The target is a carboxymuconolactone decarboxylase-like domain-containing protein.

Target sequence: MENKRLNMYKAAPELYKAMMSLENALQQTSLTPIEKELIKIRASQINGCAFCLNMHTRDARKIGETEQRIYLLNAWHEAGDLYSESEKAILRLTEEITLISKGGVSAETYQHAEKVLGVSKLAEVIMAAVVINGWNRIAISTELPID

Starting minibinder: SPGLSVEERLELLEEQLHERMLRASNPIIAELDRAYDAAVEIDEEDPNADEAWRQFIANASDVRVRIGHLQQEAIRKHAEAVAAQ

Backbone model:
């Protein structure tokens, strides 16, 4: 299917490069590769971004994520110990950041994430969620096809 | 290291992990930046422009996977070193 909307990298190259710089900074955080992909996949599920889901589920599998954990991620809160305590804190925070208009980030979610992750890693999760939501919005707004 | 407490040794190990994570990513990120600059320079009327951009997107994915493998190795070595304390 031919994409008839603009190519962001051509239309706004400096802004696109700035998004890439944020993404590159996340590679240099304390977030593990698996934690980064969980954030990206969960946000992309909620936002319905097929381009990002296709990319990040493939990336996750290449770094050792299992089919079961990918398939069940949208139901993680019912999946028992399939996800660790740290991963659950990350996921709940990611969901509330992504669904920000539904009431923001609750005090319970924030305080639990801070307790489990510590302040520095909490900040990294918040920023990772912000960045993937930005990519989701770009991809959806410009109707990027899956290839 | 003679004279270091357990806490000081753990702190040193955390610094070493951070350095390994950066060392894993920095040169590979530089490679991606150069590939991006090259892809942007291709004229959009060039018959190869769409393929060049698809290749950049694939390269970005490969970069993330390569960094991921190196960082997982650093994390594993760190966990072993902490366990040995």

Every structure and binding outcome here is computed rather than measured.

## Variant 1: Arg64Met and Gln72His

First up are Arg64Met and Gln72His, both in the binder's second helix. Predicted verdict: a large loss against the starting design, which remains the reference.

Arg64 forms a salt bridge with target Asp59 and touches Met55, while Gln72 hydrogen-bonds to the target backbone at Ile63. The variant has no reliable docked structure, so losing these polar links is only a plausible explanation.

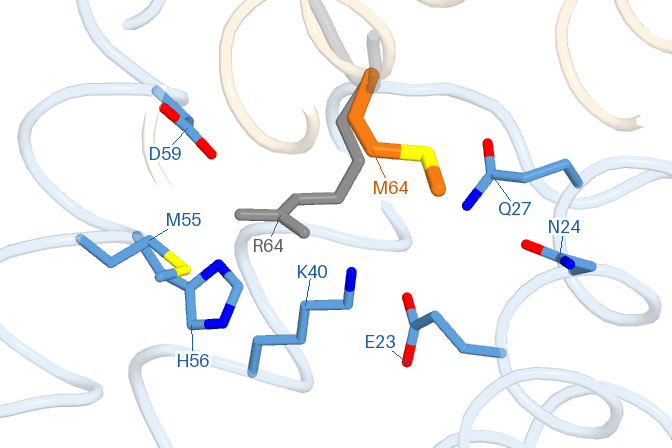
Arg64Met near target Lys40, Met55 and Asp59, with the old side chain gray, the new one orange and target residues blue. The close-ups each come from a single predicted structure, whose polar contacts are dashed; some don't hold up in repeat predictions, and the text doesn't count them.

## Variant 2: Leu22Gly and Ser61Thr

The Leu22Gly, Ser61Thr mutant honestly looks like a big step backward in the predictions.

In the reference, first-helix Leu22 rests against target Gln28, and second-helix Ser61 hydrogen-bonds to target Asp59. The model cannot place the mutant with confidence. Glycine may loosen the helix, but either mutation could be responsible.

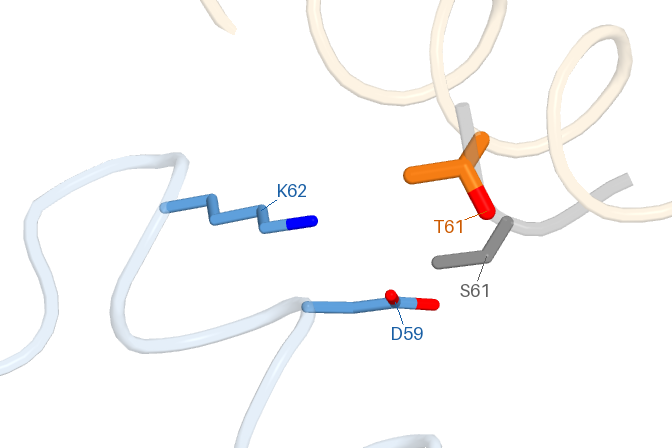
Ser61Thr, overlaid on the reference pose, beside target Asp59 and Lys62.

## Variant 3: Tyr36Ile and Trp53Val

Tyr36Ile with Trp53Val is worth a look, because it severely impairs predicted binding.

From the first helix, Tyr36 contacts target Tyr16, Lys17 and Met20 and hydrogen-bonds to the backbone of Pro13. From the second, Trp53 meets target Tyr9 and Tyr16. No convincing complex emerges, probably because short branched side chains cannot cover the same surface as these rings.

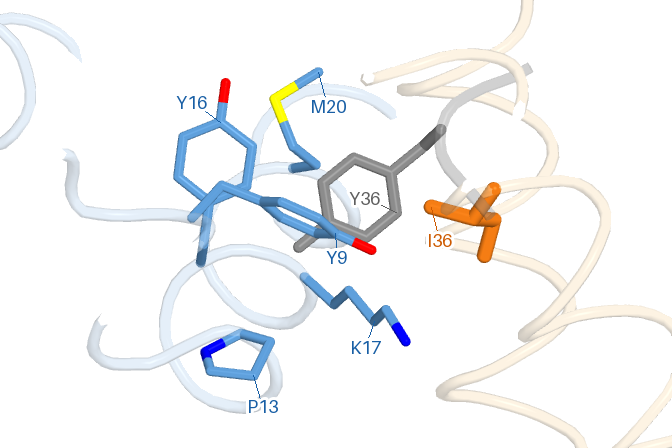
Tyr36Ile among target Tyr9, Pro13, Tyr16, Lys17 and Met20.

## Variant 4: Tyr36Ile and Trp53Thr

Per the model, Tyr36Ile plus Trp53Thr probably lowers affinity sharply.

Threonine is about valine's size, and its hydroxyl seems a poor substitute for a broad ring against target Tyr9 and Tyr16. Once again, the binder's placement is uncertain.

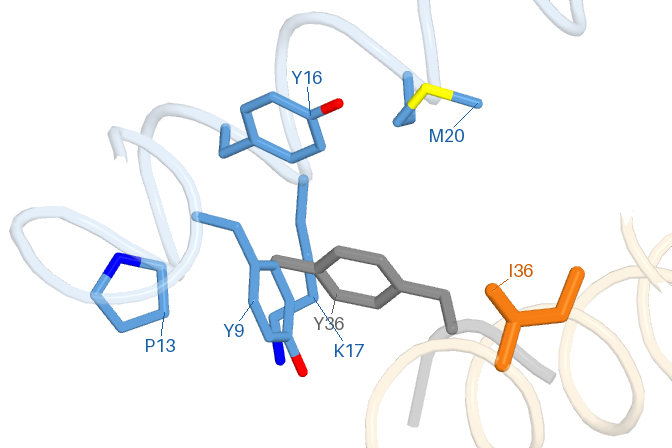
Tyr36Ile beside target Pro13, Tyr16 and Met20.

## Variant 5: Ile42Asp and Gly68Met

Swap in Ile42Asp and Gly68Met, and predicted binding ends up weaker.

In the binder's loop, position 42 loses its backbone hydrogen bond to target Lys10. In the second helix, Met68 presses against target Pro33, Glu37 and Ile63, where glycine made little contact. The loop change may outweigh that packing, or methionine may be too bulky.

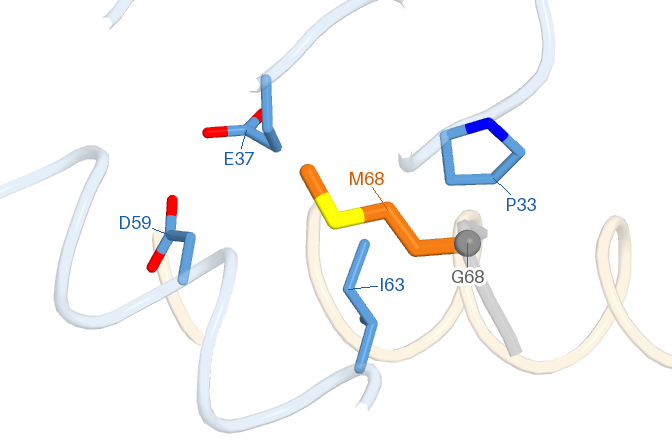
Gly68Met near target Pro33, Glu37 and Ile63.

## Variant 6: Trp53Val

Next is Trp53Val alone. Computed verdict: a large loss.

Even with binder Tyr36 intact, the model finds no dependable way to dock. This isolates position 53 and suggests that the tryptophan's contact with target Tyr9 and Tyr16 anchors the interface.

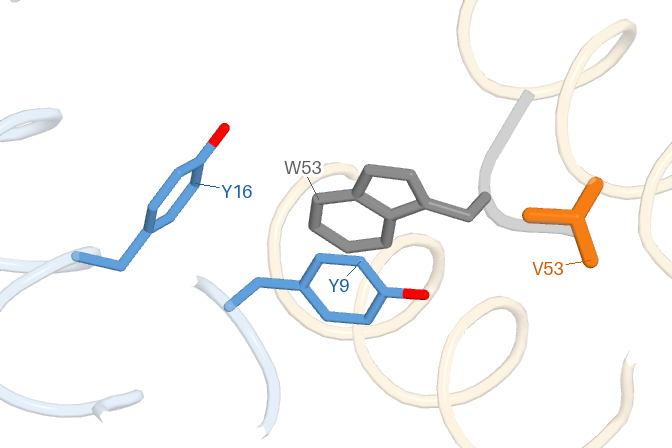
Trp53Val, overlaid on the reference pose, beside target Tyr9 and Tyr16.

## Variant 7: Asp33Met and Asp37Gly

The Asp33Met, Asp37Gly mutant looks like an improvement in the predictions, and it becomes the reference.

On the first helix, Asp33 only grazes the target, whereas Met33 lies against its Lys17 and Met20. Gly37 gives up a salt bridge to that same lysine. Methionine plausibly suits both Met20 and the lysine's hydrocarbon stem, although the two mutations cannot be credited separately.

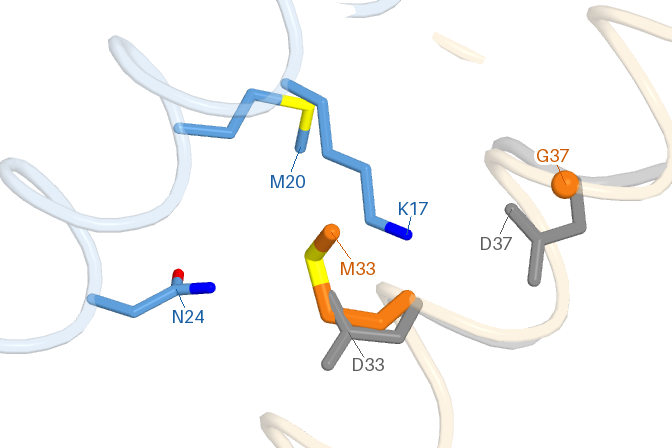
Asp33Met and Asp37Gly near target Lys17, Met20 and Asn24.

## Variant 8: Tyr36Ile and Ala49Val

Tyr36Ile with Ala49Val deserves a look, because it greatly weakens modelled binding.

In this reference Tyr36 also reaches target Tyr9, which second-helix Ala49 only brushes. The variant yields no trustworthy complex despite keeping Trp53. The missing tyrosine is the likelier cause, though Val49 may contribute.

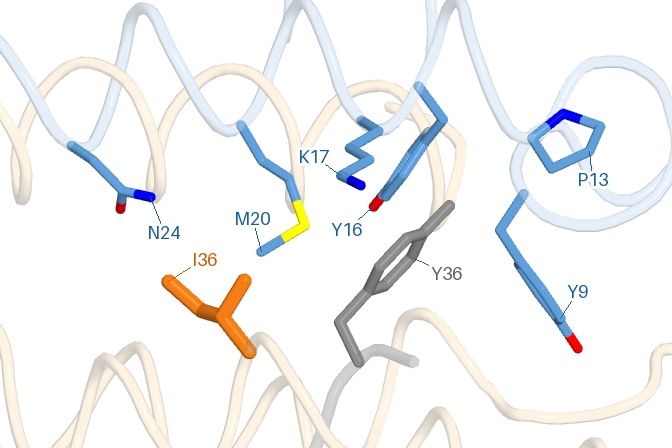
Tyr36Ile, overlaid on the reference pose, near target Tyr9, Tyr16 and Met20.

## Variant 9: Ala39Leu

According to the model, Ala39Leu probably boosts affinity, so it is carried forward.

Late in the first helix, Ala39 only skims target Lys10. Leucine reaches target Tyr9, and binder Trp53 picks up a contact with target Leu144. Covering more of the aromatic ring with a nonpolar side chain likely explains the gain.

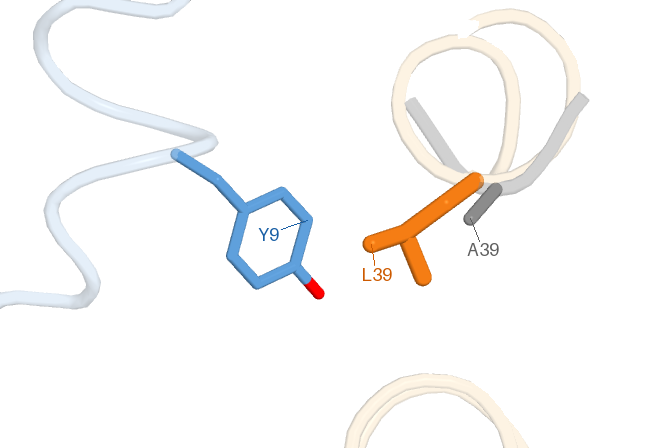
Ala39Leu beside target Tyr9.

## Variant 10: Asn26Gln and Gly68Ala

Swap in Asn26Gln and Gly68Ala, and the design is predicted to bind more strongly. Both join the reference.

First-helix position 26 loses its hydrogen bond to target Gln28, while Ala68 settles against target Pro33 and Ile63. A methyl group may fill a small gap and steady the helix without methionine's bulk, but neither mutation at 68 is tested alone.

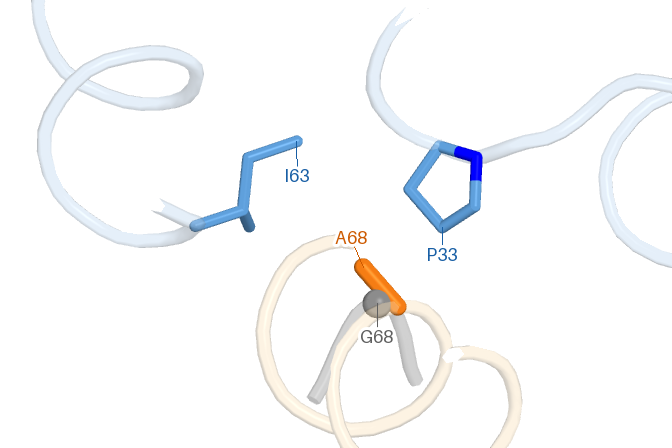
Gly68Ala beside target Pro33 and Ile63.

## Variant 11: Tyr36Ile and Arg64Gln

Now Tyr36Ile is paired with Arg64Gln. Predicted verdict: a loss.

This time the binder docks, but Ile36 keeps only Tyr16 among the tyrosine's target partners, and binder Met33 loses target Lys17 and Met20. Gln64 trades the salt bridge to target Asp59 and contact with Met55 for a hydrogen bond to Gln27, apparently too little compensation.

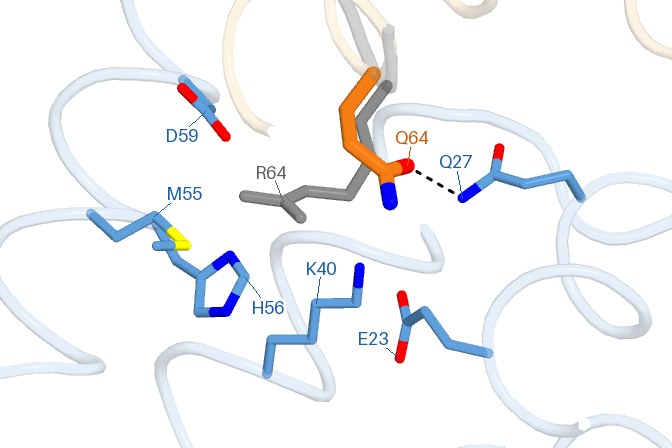
Arg64Gln among target Gln27, Lys40, Met55 and Asp59.

## Variant 12: Ser25Pro and Val40Asp

The Ser25Pro, Val40Asp mutant frankly looks like a major step backward in the model.

Pro25 drops serine's hydrogen bond to target Gln28. Asp40 forms a salt bridge with target Lys17, replacing valine's contact with Pro13 and backbone hydrogen bond to Lys10. The whole binder shifts and loses packing against target Met20, Asn24 and Gln28. Proline may distort the first helix, or the new charge may pull it out of place.

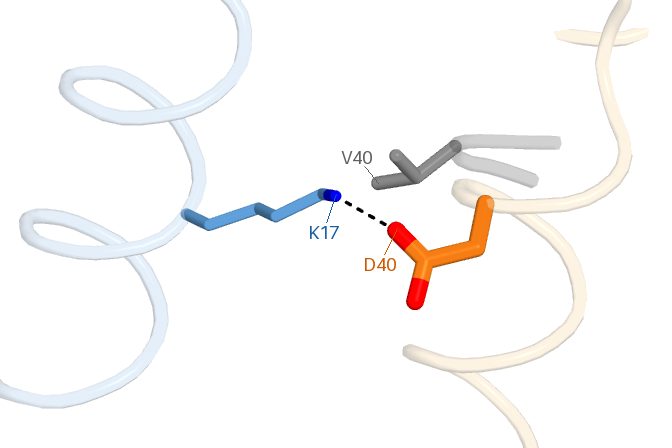
Val40Asp near target Lys17, with the reference binder overlaid on the variant's pose.

## Variant 13: Leu39Ala

Leu39Ala is worth examining, because it impairs predicted binding.

Returning to alanine removes this position's contact with target Tyr9. Binder Tyr36, Val40 and Ile57 also lose touch with target Tyr9, Pro13 and Phe51, respectively, suggesting that leucine helps seat the wider interface.

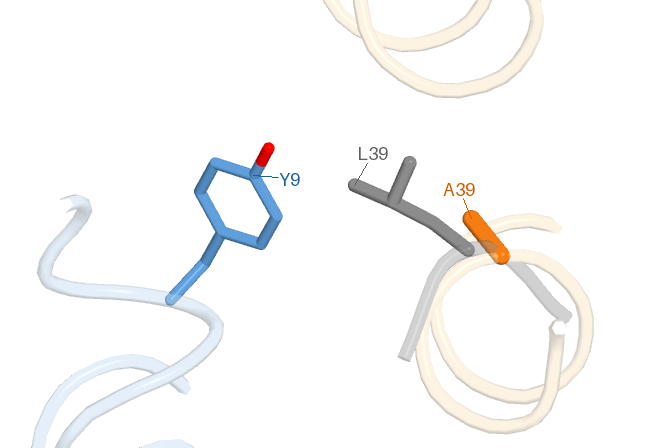
Leu39Ala beside target Tyr9.

## Variant 14: Leu22Val and Ser25Ala

Per the model, Leu22Val with Ser25Ala probably raises affinity, making this the new reference.

Val22 preserves leucine's contact with target Gln28, and Ala25 exchanges a hydrogen bond to Gln28 for packing against Gln27. Binder Gln26 now hydrogen-bonds to Gln28, although binder Gln71 loses its bond to target Lys36. Alanine's preference for helices may help, but the gain belongs to the pair.

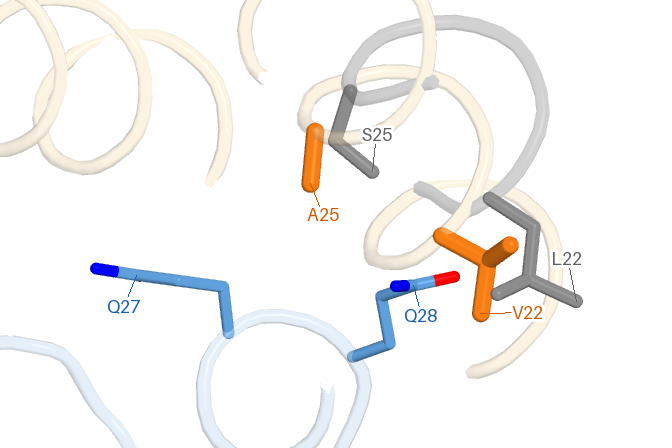
Ser25Ala and Leu22Val beside target Gln27 and Gln28.

## Variant 15: Ala25Ser and Leu39Ala

Put in Ala25Ser and Leu39Ala, and computed binding ends up far weaker.

Ser25 makes only glancing contact where alanine sat against target Gln27, and position 39 again loses target Tyr9. The drop exceeds that of Leu39Ala alone, hinting that Ala25 matters, though the references differ.

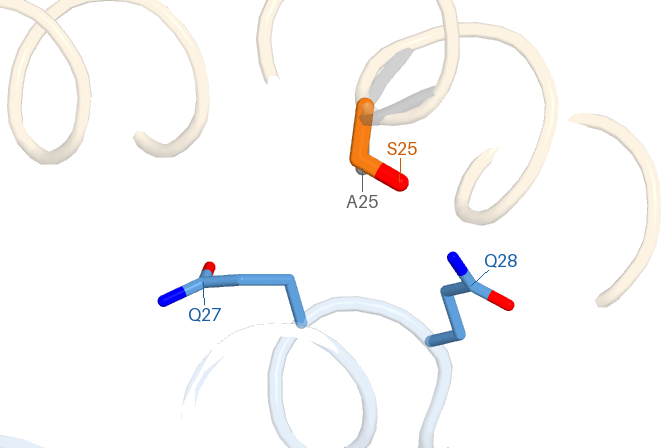
Ala25Ser beside target Gln27 and Gln28.

## Variant 16: Leu17Asn

Here the mutation is Leu17Asn. Predicted verdict: roughly neutral, so the reference stays.

Neither side chain makes lasting contact with the target from this first-helix position. Elsewhere, binder His18 and Gln71 gain hydrogen bonds to the target backbone, while a few contacts disappear, including Gln26's bond to target Gln28. These changes may cancel out.

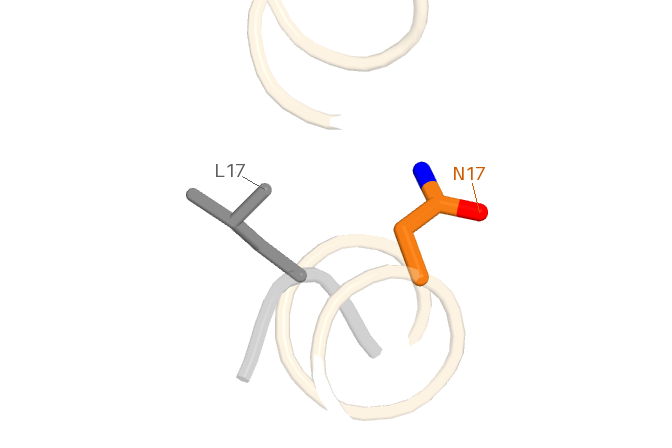
Leu17Asn, with no target residue close enough to draw.

## What this target wants

The best design overall is variant 14, predicted to be far better than the start. It carries Leu22Val, Ser25Ala, Asn26Gln, Asp33Met, Asp37Gly, Ala39Leu and Gly68Ala.

Final sequence: SPGLSVEERLELLEEQLHERMVRAAQPIIAELMRAYGALVEIDEEDPNADEAWRQFIANASDVRVRIAHLQQEAIRKHAEAVAAQ

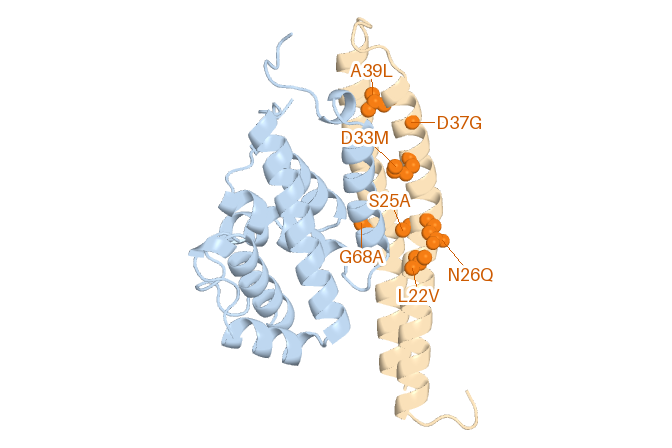
The final complex, with the target pale blue, the binder pale orange and side chains that differ from the start as orange spheres.

Above all, the predictions favor large aromatic and nonpolar side chains against target Tyr9, Tyr16 and Met20. Single mutations support the binder's Trp53 and Leu39. Every variant lacking Tyr36 fares worse, though each carries a second change, and Met33 extends this patch as part of a favorable pair.

Elsewhere, the favored designs use compact side chains: Val22 and Ala25 against target Gln28 and Gln27, and Ala68 against target Pro33 and Ile63. They also keep polar links, from Ser61 and Arg64 to target Asp59, from Gln26 to target Gln28, and from Gln72 to the target backbone. All of this evidence comes from paired mutations, so it is less certain.

The predictions argue against shrinking binder positions 36, 39 or 53 and, more tentatively, against replacing Arg64 or introducing glycine at 22, proline at 25, aspartate at 40 or 42, or methionine at 68. A new salt bridge or hydrogen bond appears to be a poor trade when it costs the surrounding nonpolar packing.